The surface this binder covers is a helical patch on an SGNH hydrolase-type esterase domain-containing protein from Eubacteriales, where aromatic and other nonpolar side chains lie among charged ones. The binder is a 70-residue minibinder that meets the patch with its second and third helices.

Target sequence: MKKRILCFGDSLTWGADPTDIARFGEEDRWPMVLQHELGDGYQIIEEGQCGRTIATDDPAEGEKNGIKYILPCMESHDPFDLLIIMLGTNDCKCKFGYPAFEIAGEMREFIEKVLAFNRFRCNDRFKVLLMSPPVISEAIKDSWLGESFGYESSIKKSAGLAEWYKKIADMYGCLFLNAAEYAKTSEKDGIHMDPEEHRKLGRAVADHIKNVIRL

Starting binder sequence: MSEREEEIEELRELTRELLEEIIEENGPDISPEEAWDEFEERLDEYPEIDPDFKPEIFAIFQDLYLELKR

Here is the predicted structure of the unmutated complex.
Amino acid sequence: MKKRILCFGDSLTWGADPTDIARFGEEDRWPMVLQHELGDGYQIIEEGQCGRTIATDDPAEGEKNGIKYILPCMESHDPFDLLIIMLGTNDCKCKFGYPAFEIAGEMREFIEKVLAFNRFRCNDRFKVLLMSPPVISEAIKDSWLGESFGYESSIKKSAGLAEWYKKIADMYGCLFLNAAEYAKTSEKDGIHMDPEEHRKLGRAVADHIKNVIRL
Amino acid sequence: MSEREEEIEELRELTRELLEEIIEENGPDISPEEAWDEFEERLDEYPEIDPDFKPEIFAIFQDLYLELKR
């Protein structure tokens, strides 16, 4: 029986090309690199959406509030063995006014909702891997995304997420991986990843699943 | 009030007392990261607190930190 892995995320998971926001092919975007590295014993289920936040409505992006979609998403893909969450980058947008601490509060609420579903609807079947995203780089200062992210102010917010996500993962008994240890954001836009960074992240997640998580 | 509700209210009162001390000792500009680290160290002095309440304690801390920093 294949082990099924649900990858829930934003444009970084969807595979947005930092040059034109087209979607990278399966050889480049990290969830499908992960599929390749794990092989036929696993099935990756991709649930990345450009502009997705953890728990904040953003009318400019449409239906991209992660907490409003995660429950029907999990039900549609039930049963699965691992949920991987990588969110928070879009919550750094200037218009929301959140420091990293408040973004972490969003993630705590998101995790509580996920774990309640697992307990009461899935008999604790699946594990959760919380991933902190790659850090927004100095390139944001000159990026077409600069204004929406408040230029360099988003760097501090994004850099602060990993420490809080680790605390949350420890509190809730979730697994944790800091994507920033393995992948950098692109010099092209400061936010998204180049293909090589996607591949490095996919390999790192595969190694973590094989050697630490052991589904 | 249920037993669980009483425990949460006691945790809220303790969290407020500790956070007020932390802010008084470190100044009103203490970051939430530093305040949490100080708070966690003080919680070690309360071994009777069930570690299963740590998510509730974090939620209480977050609410009170934002309230007290206004």

All structures and outcomes here come from computational prediction rather than measurement, so real binding may differ. Each variant edits the current lead, the best binder so far, and is compared with it. Residues numbered up to 70 below are the binder's, and higher numbers are the target's.

What happens when Tyr65→Arg and Leu66→Tyr are made together in the third helix, where both original residues rest on the target's Phe101 and Leu66 also meets Glu102? The variant is predicted to bind far more weakly, and it cannot be placed on the target with confidence. Trading a ring for a charged side chain beside Phe101 may remove useful nonpolar contact, though either edit could be responsible.

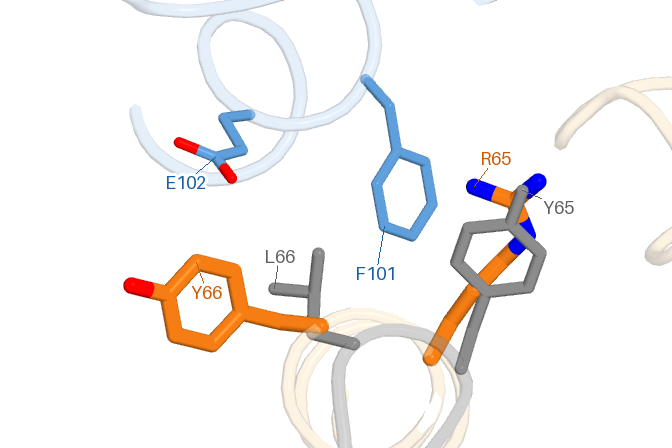
Tyr65→Arg and Leu66→Tyr beside the target's Phe101 and Glu102, with old side chains in gray, new ones in orange and target residues in blue. Each close-up shows one of several predicted models, with close polar atoms joined by dashes; some don't hold up in repeat predictions, and the text doesn't count them.

How does the binder fare with Pro32→Met, Ala59→Glu and Tyr65→Trp? Pro32, in the second helix, and Tyr65 both touch the target's Phe101, while Ala59, in the third, lies against Arg108. This combination ranks far worse, with no reliable bound arrangement. A glutamate near an arginine might suggest a salt bridge, but any such benefit fails to show when both neighbors of Phe101 also grow.

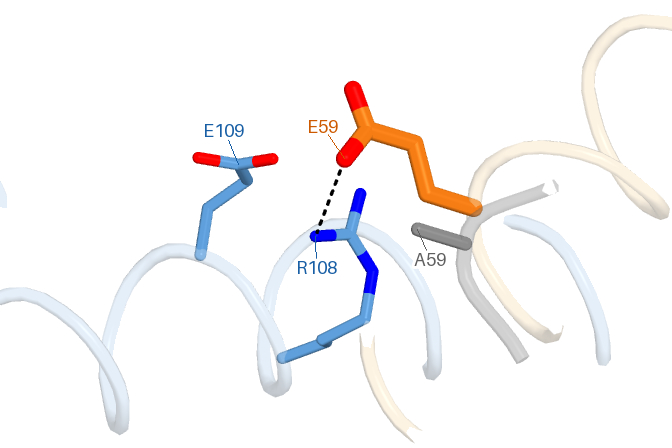
Ala59→Glu near the target's Arg108 and Glu109.

What follows from Pro55→Met and Ala59→Tyr, which enlarge two third-helix residues, the first touching the target's Met171 and Tyr172 and the second Arg108? The pair comes out far behind in the prediction. Its position on the target is uncertain, so new contacts cannot be read, but there may be too little room for the added bulk.

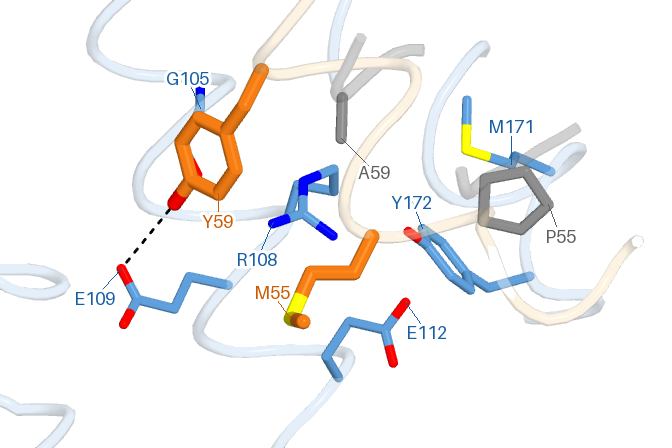
Pro55→Met and Ala59→Tyr with the target's Arg108, Glu112, Met171 and Tyr172.

What does Leu66→Phe do alone, where the leucine meets the target's Phe101 and Glu102? It is predicted to weaken binding, and the starting design remains the current lead. The new ring touches the same residues as the leucine. These contacts do not explain the loss, but they show that a larger side chain need not reach new partners.

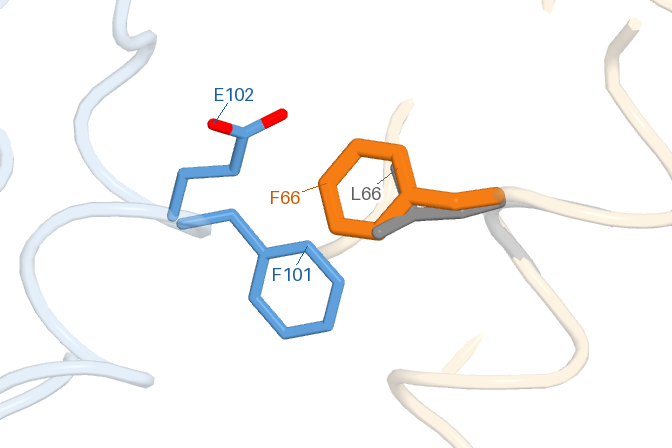
Leu66→Phe next to the target's Phe101 and Glu102.

And Gln62→Phe, which replaces a third-helix glutamine that leans on the target's Phe101 and hydrogen bonds to its backbone? This variant is predicted to bind far more tightly and becomes the current lead. Phe62 keeps contact with Phe101 and also reaches Ala104, Gly105, Arg108 and Trp164. The binder's Phe58 leaves Phe101 and picks up Lys167 and Ile168. Alanine and glycine take up little space on a helix, so they probably leave a hollow that a ring can fill. Burying that surface appears to outweigh losing both the hydrogen bond and a salt bridge from the binder's Asp37 to Lys167.

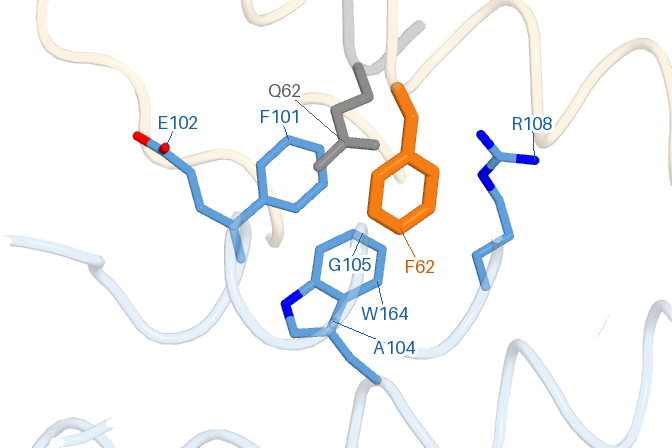
Gln62→Phe among the target's Phe101, Ala104, Gly105, Arg108 and Trp164.

What comes of Pro32→Phe, now that the proline touches both Phe101 and Trp164 on the target? The result is a much poorer predicted binder, without a trustworthy placement. Since this edit stands alone, the loss belongs to position 32. The ring may be too large for the space, or the helix may depend on proline's constrained backbone.

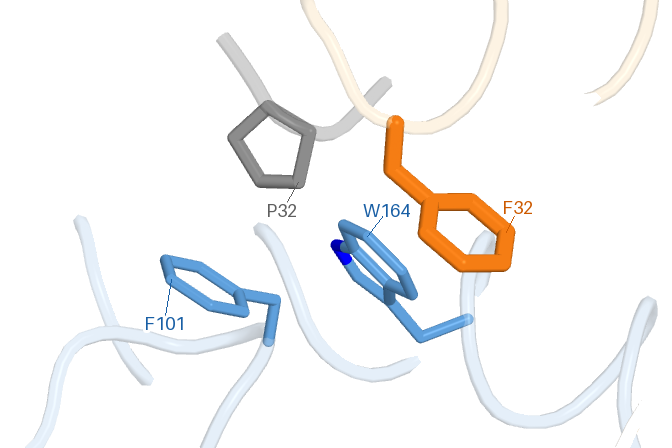
Pro32→Phe beside the target's Phe101 and Trp164.

How do Pro32→Asn and Phe62→Gln affect the design, given that both old residues touch the target's Phe101 and Trp164, and Phe62 also covers Ala104, Gly105 and Arg108? Together they are predicted to weaken binding greatly, and no dependable complex emerges. Polar amides are plausibly poor substitutes against the target's rings, although their separate effects are unknown.

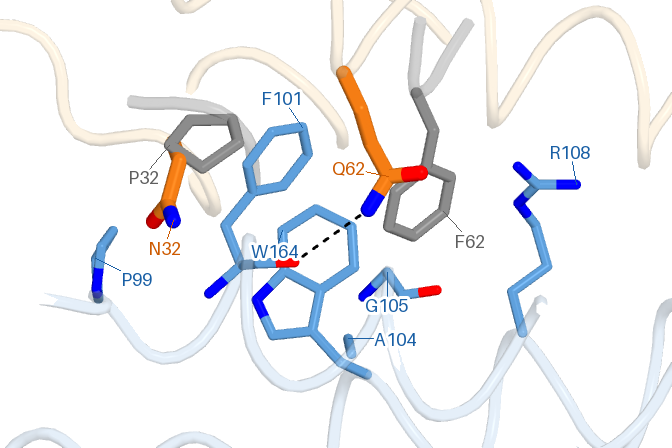
Pro32→Asn and Phe62→Gln with the target's Phe101, Gly105, Arg108 and Trp164.

What if the same two neighbors of the target's Phe101 and Trp164 undergo Pro32→Ala and Phe62→Gln? The variant ranks far worse. Ala32 touches only Phe101, and Gln62 recovers its backbone hydrogen bond there but lacks the ring's wider reach, so neither meets Trp164. The salt bridge from the binder's Asp37 to Lys167 also returns, suggesting that these polar contacts cannot repay the lost packing.

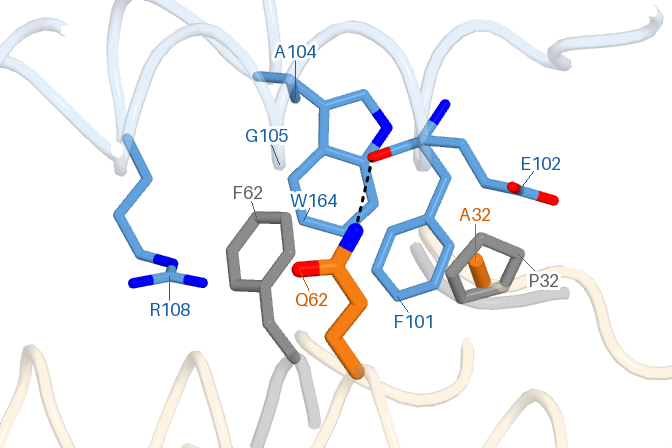
Pro32→Ala and Phe62→Gln near the target's Phe101, Ala104, Gly105 and Trp164.

Where does the design land when Phe62→Gln, at the ring spanning the target's Phe101 and Trp164, comes with Glu7→Arg and Glu56→Asp? Neither glutamate, in the first and third helices respectively, has a steady target contact. The variant comes out behind in the prediction. Arg7 and Asp56 find no lasting partner on the target, while Gln62 hydrogen bonds to Arg108 as well as the Phe101 backbone. That extra bond, or keeping Pro32, may explain why the loss is smaller than in the previous variant.

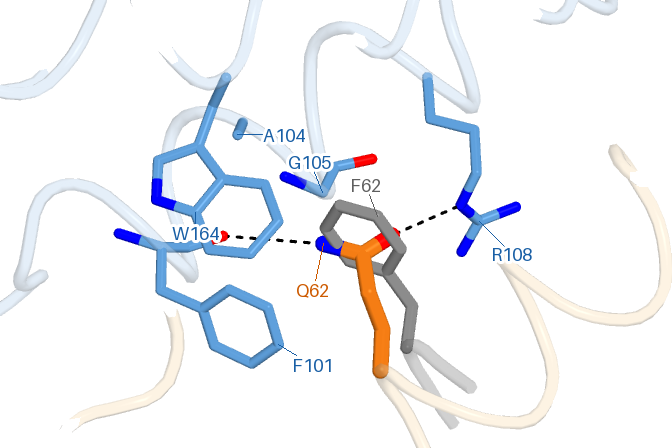
Phe62→Gln with the target's Phe101, Ala104, Gly105, Arg108 and Trp164.

What is the effect of Pro32→Arg, Lys54→Tyr and Phe62→Val? Pro32 and Phe62 share the target's Phe101 and Trp164, while Lys54, in the third helix, only grazes Met171. Predicted binding is far weaker, and the binder's location is unresolved. Valine is probably too short to stand in for the ring, and arginine may crowd position 32, but the three edits cannot be separated.

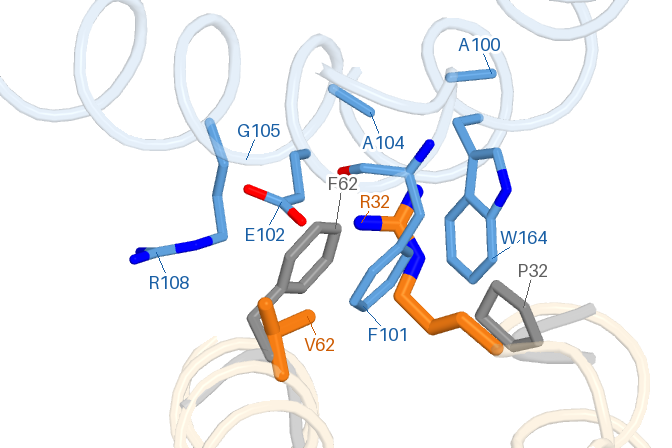
Pro32→Arg and Phe62→Val near the target's Phe101, Arg108 and Trp164, with the variant laid onto the earlier design's pose.

How about Lys54→Met, Phe62→Ile and Tyr65→Val, which put nonaromatic, nonpolar side chains in place of the lysine near the target's Met171 and two rings on Phe101? This design ranks far worse. Met54 still only brushes Met171, and Val65 keeps contact with Phe101, but Ile62 hardly reaches Phe101 and Gly105. The binder's Phe61 also loses Phe101. Nonpolar character alone seems insufficient at position 62, where length and flatness may matter, though the other edits could contribute.

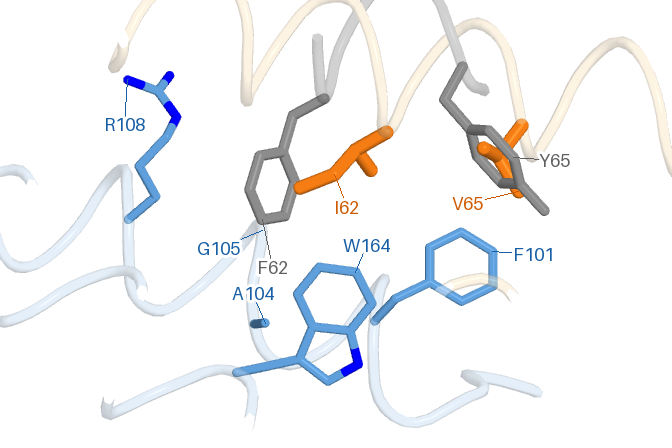
Phe62→Ile and Tyr65→Val beside the target's Phe101, Gly105 and Trp164.

What do Pro32→Ala, Glu33→Asp and Ala59→Ser do together? Pro32 touches the target's Phe101 and Trp164, and Ala59 touches Arg108. Glu33, in the second helix, lies against Trp164 and hydrogen bonds to it, close to the like-charged Glu163. The variant is a far poorer predicted binder and has no convincing placement. Aspartate keeps the charge but may be too short for that hydrogen bond, one of several possible causes.

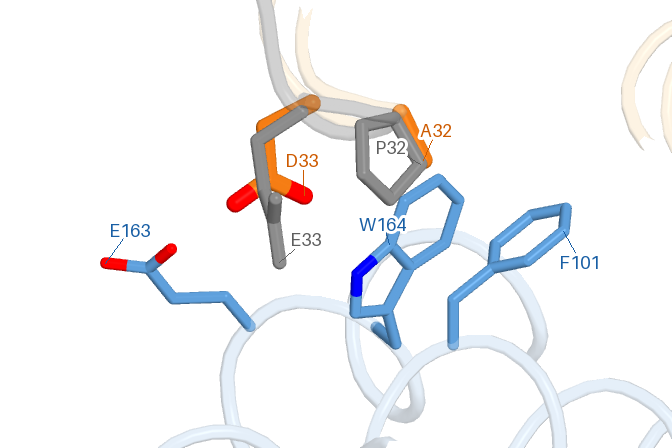
Pro32→Ala and Glu33→Asp with the target's Phe101, Glu163 and Trp164.

Which way does the prediction move with Lys54→Arg, Pro55→Ala and Leu66→Ile? The lysine skims the target's Met171, the proline rests on Met171 and Tyr172, and the leucine meets Phe101 and Glu102. This variant comes out ahead, and all three edits join Phe62 in the current lead. Arg54 remains at the fringe of Met171, Ala55 keeps only Tyr172, and Ile66 has the same partners as leucine. The contacts offer no clear reason for the gain, and no single edit can take the credit.

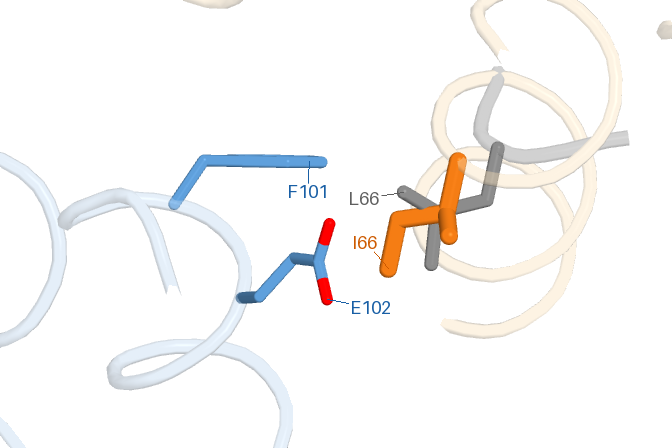
Leu66→Ile next to the target's Phe101 and Glu102.

What results from Ala55→Pro and Glu56→Asp, where the alanine touches the target's Tyr172 and the glutamate has no consistent target partner? The pair is predicted to strengthen binding, and both edits enter the current lead. Pro55 regains Met171 while keeping Tyr172, and Asp56 makes no steady contact. Restored nonpolar packing is a plausible cause, though an indirect effect of Asp56 is possible. This hints that the preceding gain came in spite of Ala55.

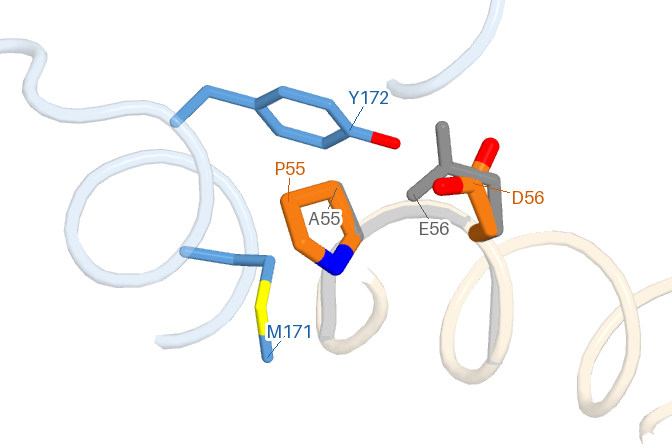
Ala55→Pro and Glu56→Asp near the target's Met171 and Tyr172.

How does the interface respond to Trp36→Met and Phe58→Trp? Trp36, in the second helix, lies on the target's Trp164 and Lys167, while Phe58, in the third, touches both of those plus Arg108, Ile168, Met171 and Tyr172. The variant is predicted to bind much more weakly. Met36 keeps the same partners, but Trp58 meets only Gly105, Arg108 and Met171, and the binder's Ala59 and Phe61 lose their contacts. The larger ring may not fit where phenylalanine sits, although Met36 could share the blame. New salt bridges from the binder's Asp37 and Glu40 to Lys167 do not make up the difference.

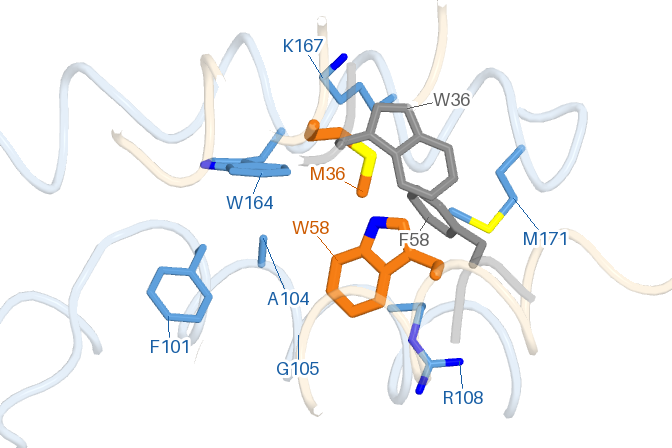
Trp36→Met and Phe58→Trp among the target's Gly105, Arg108, Trp164, Lys167 and Met171.

What happens with Pro32→Ala, Pro55→Ala and Phe62→Gln, which alter two residues on the target's Phe101 and Trp164 and the proline on Met171 and Tyr172? The variant falls far behind in the prediction, leaving the current lead unchanged. Ala32 keeps both partners, Ala55 loses Met171, and Gln62 draws back to Phe101 and its backbone. The binder's Phe58 also loses Lys167 and Tyr172. Removing the ring at position 62 is probably a major cause, given its effect when introduced alone.

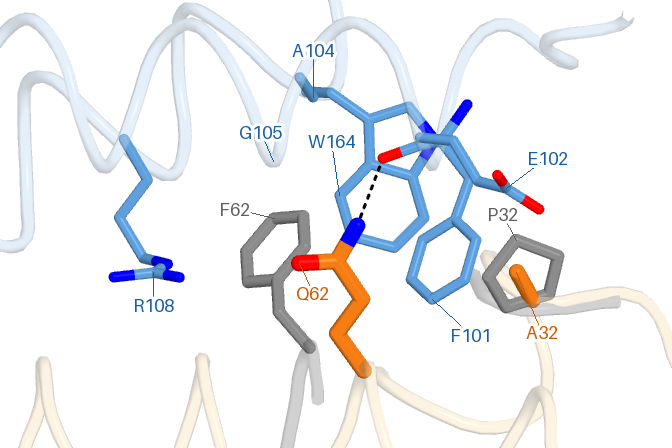
Pro32→Ala and Phe62→Gln beside the target's Phe101, Gly105, Arg108 and Trp164.

The best design overall carries Lys54→Arg, Glu56→Asp, Gln62→Phe and Leu66→Ile. It ranks far better than the starting binder, and its interface is predicted with confidence.

Final binder sequence: MSEREEEIEELRELTRELLEEIIEENGPDISPEEAWDEFEERLDEYPEIDPDFRPDIFAIFFDLYIELKR

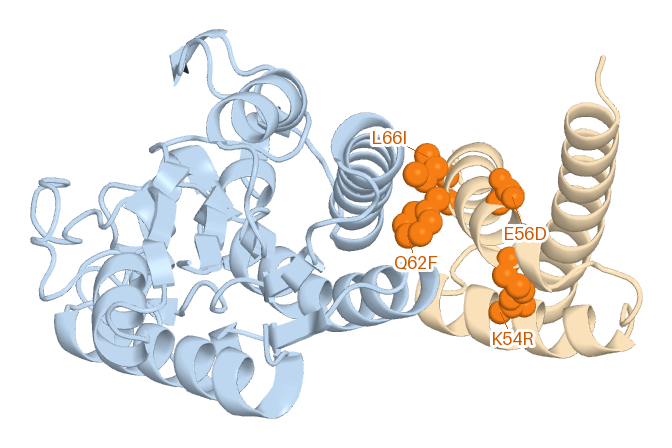
The whole final complex, with the target in pale blue, the binder in pale orange and side chains that differ from the start as orange spheres.

For this target, the predictions favor an interface built around two binder phenylalanines. Phe62, the best supported choice, covers the target's Ala104 and Gly105 and reaches Phe101, Arg108 and Trp164, while Phe58 extends the packing to Lys167, Ile168, Met171 and Tyr172. Around them, the favored design keeps compact residues at Pro32, Pro55 and Ala59, sets Trp36 and the hydrogen-bonding Glu33 against the target's Trp164, and surrounds Phe101 with Phe61, Tyr65 and the aliphatic Ile66.

The predictions argue against phenylalanine at positions 32 and 66, and against glutamine at 62. Less certainly, because those edits come in groups, they also disfavor short branched side chains at 62, tryptophan at 58, added bulk at 55 and 59, and replacing Tyr65. Above all, they favor close-fitting nonpolar contact over salt bridges or hydrogen bonds gained at its expense.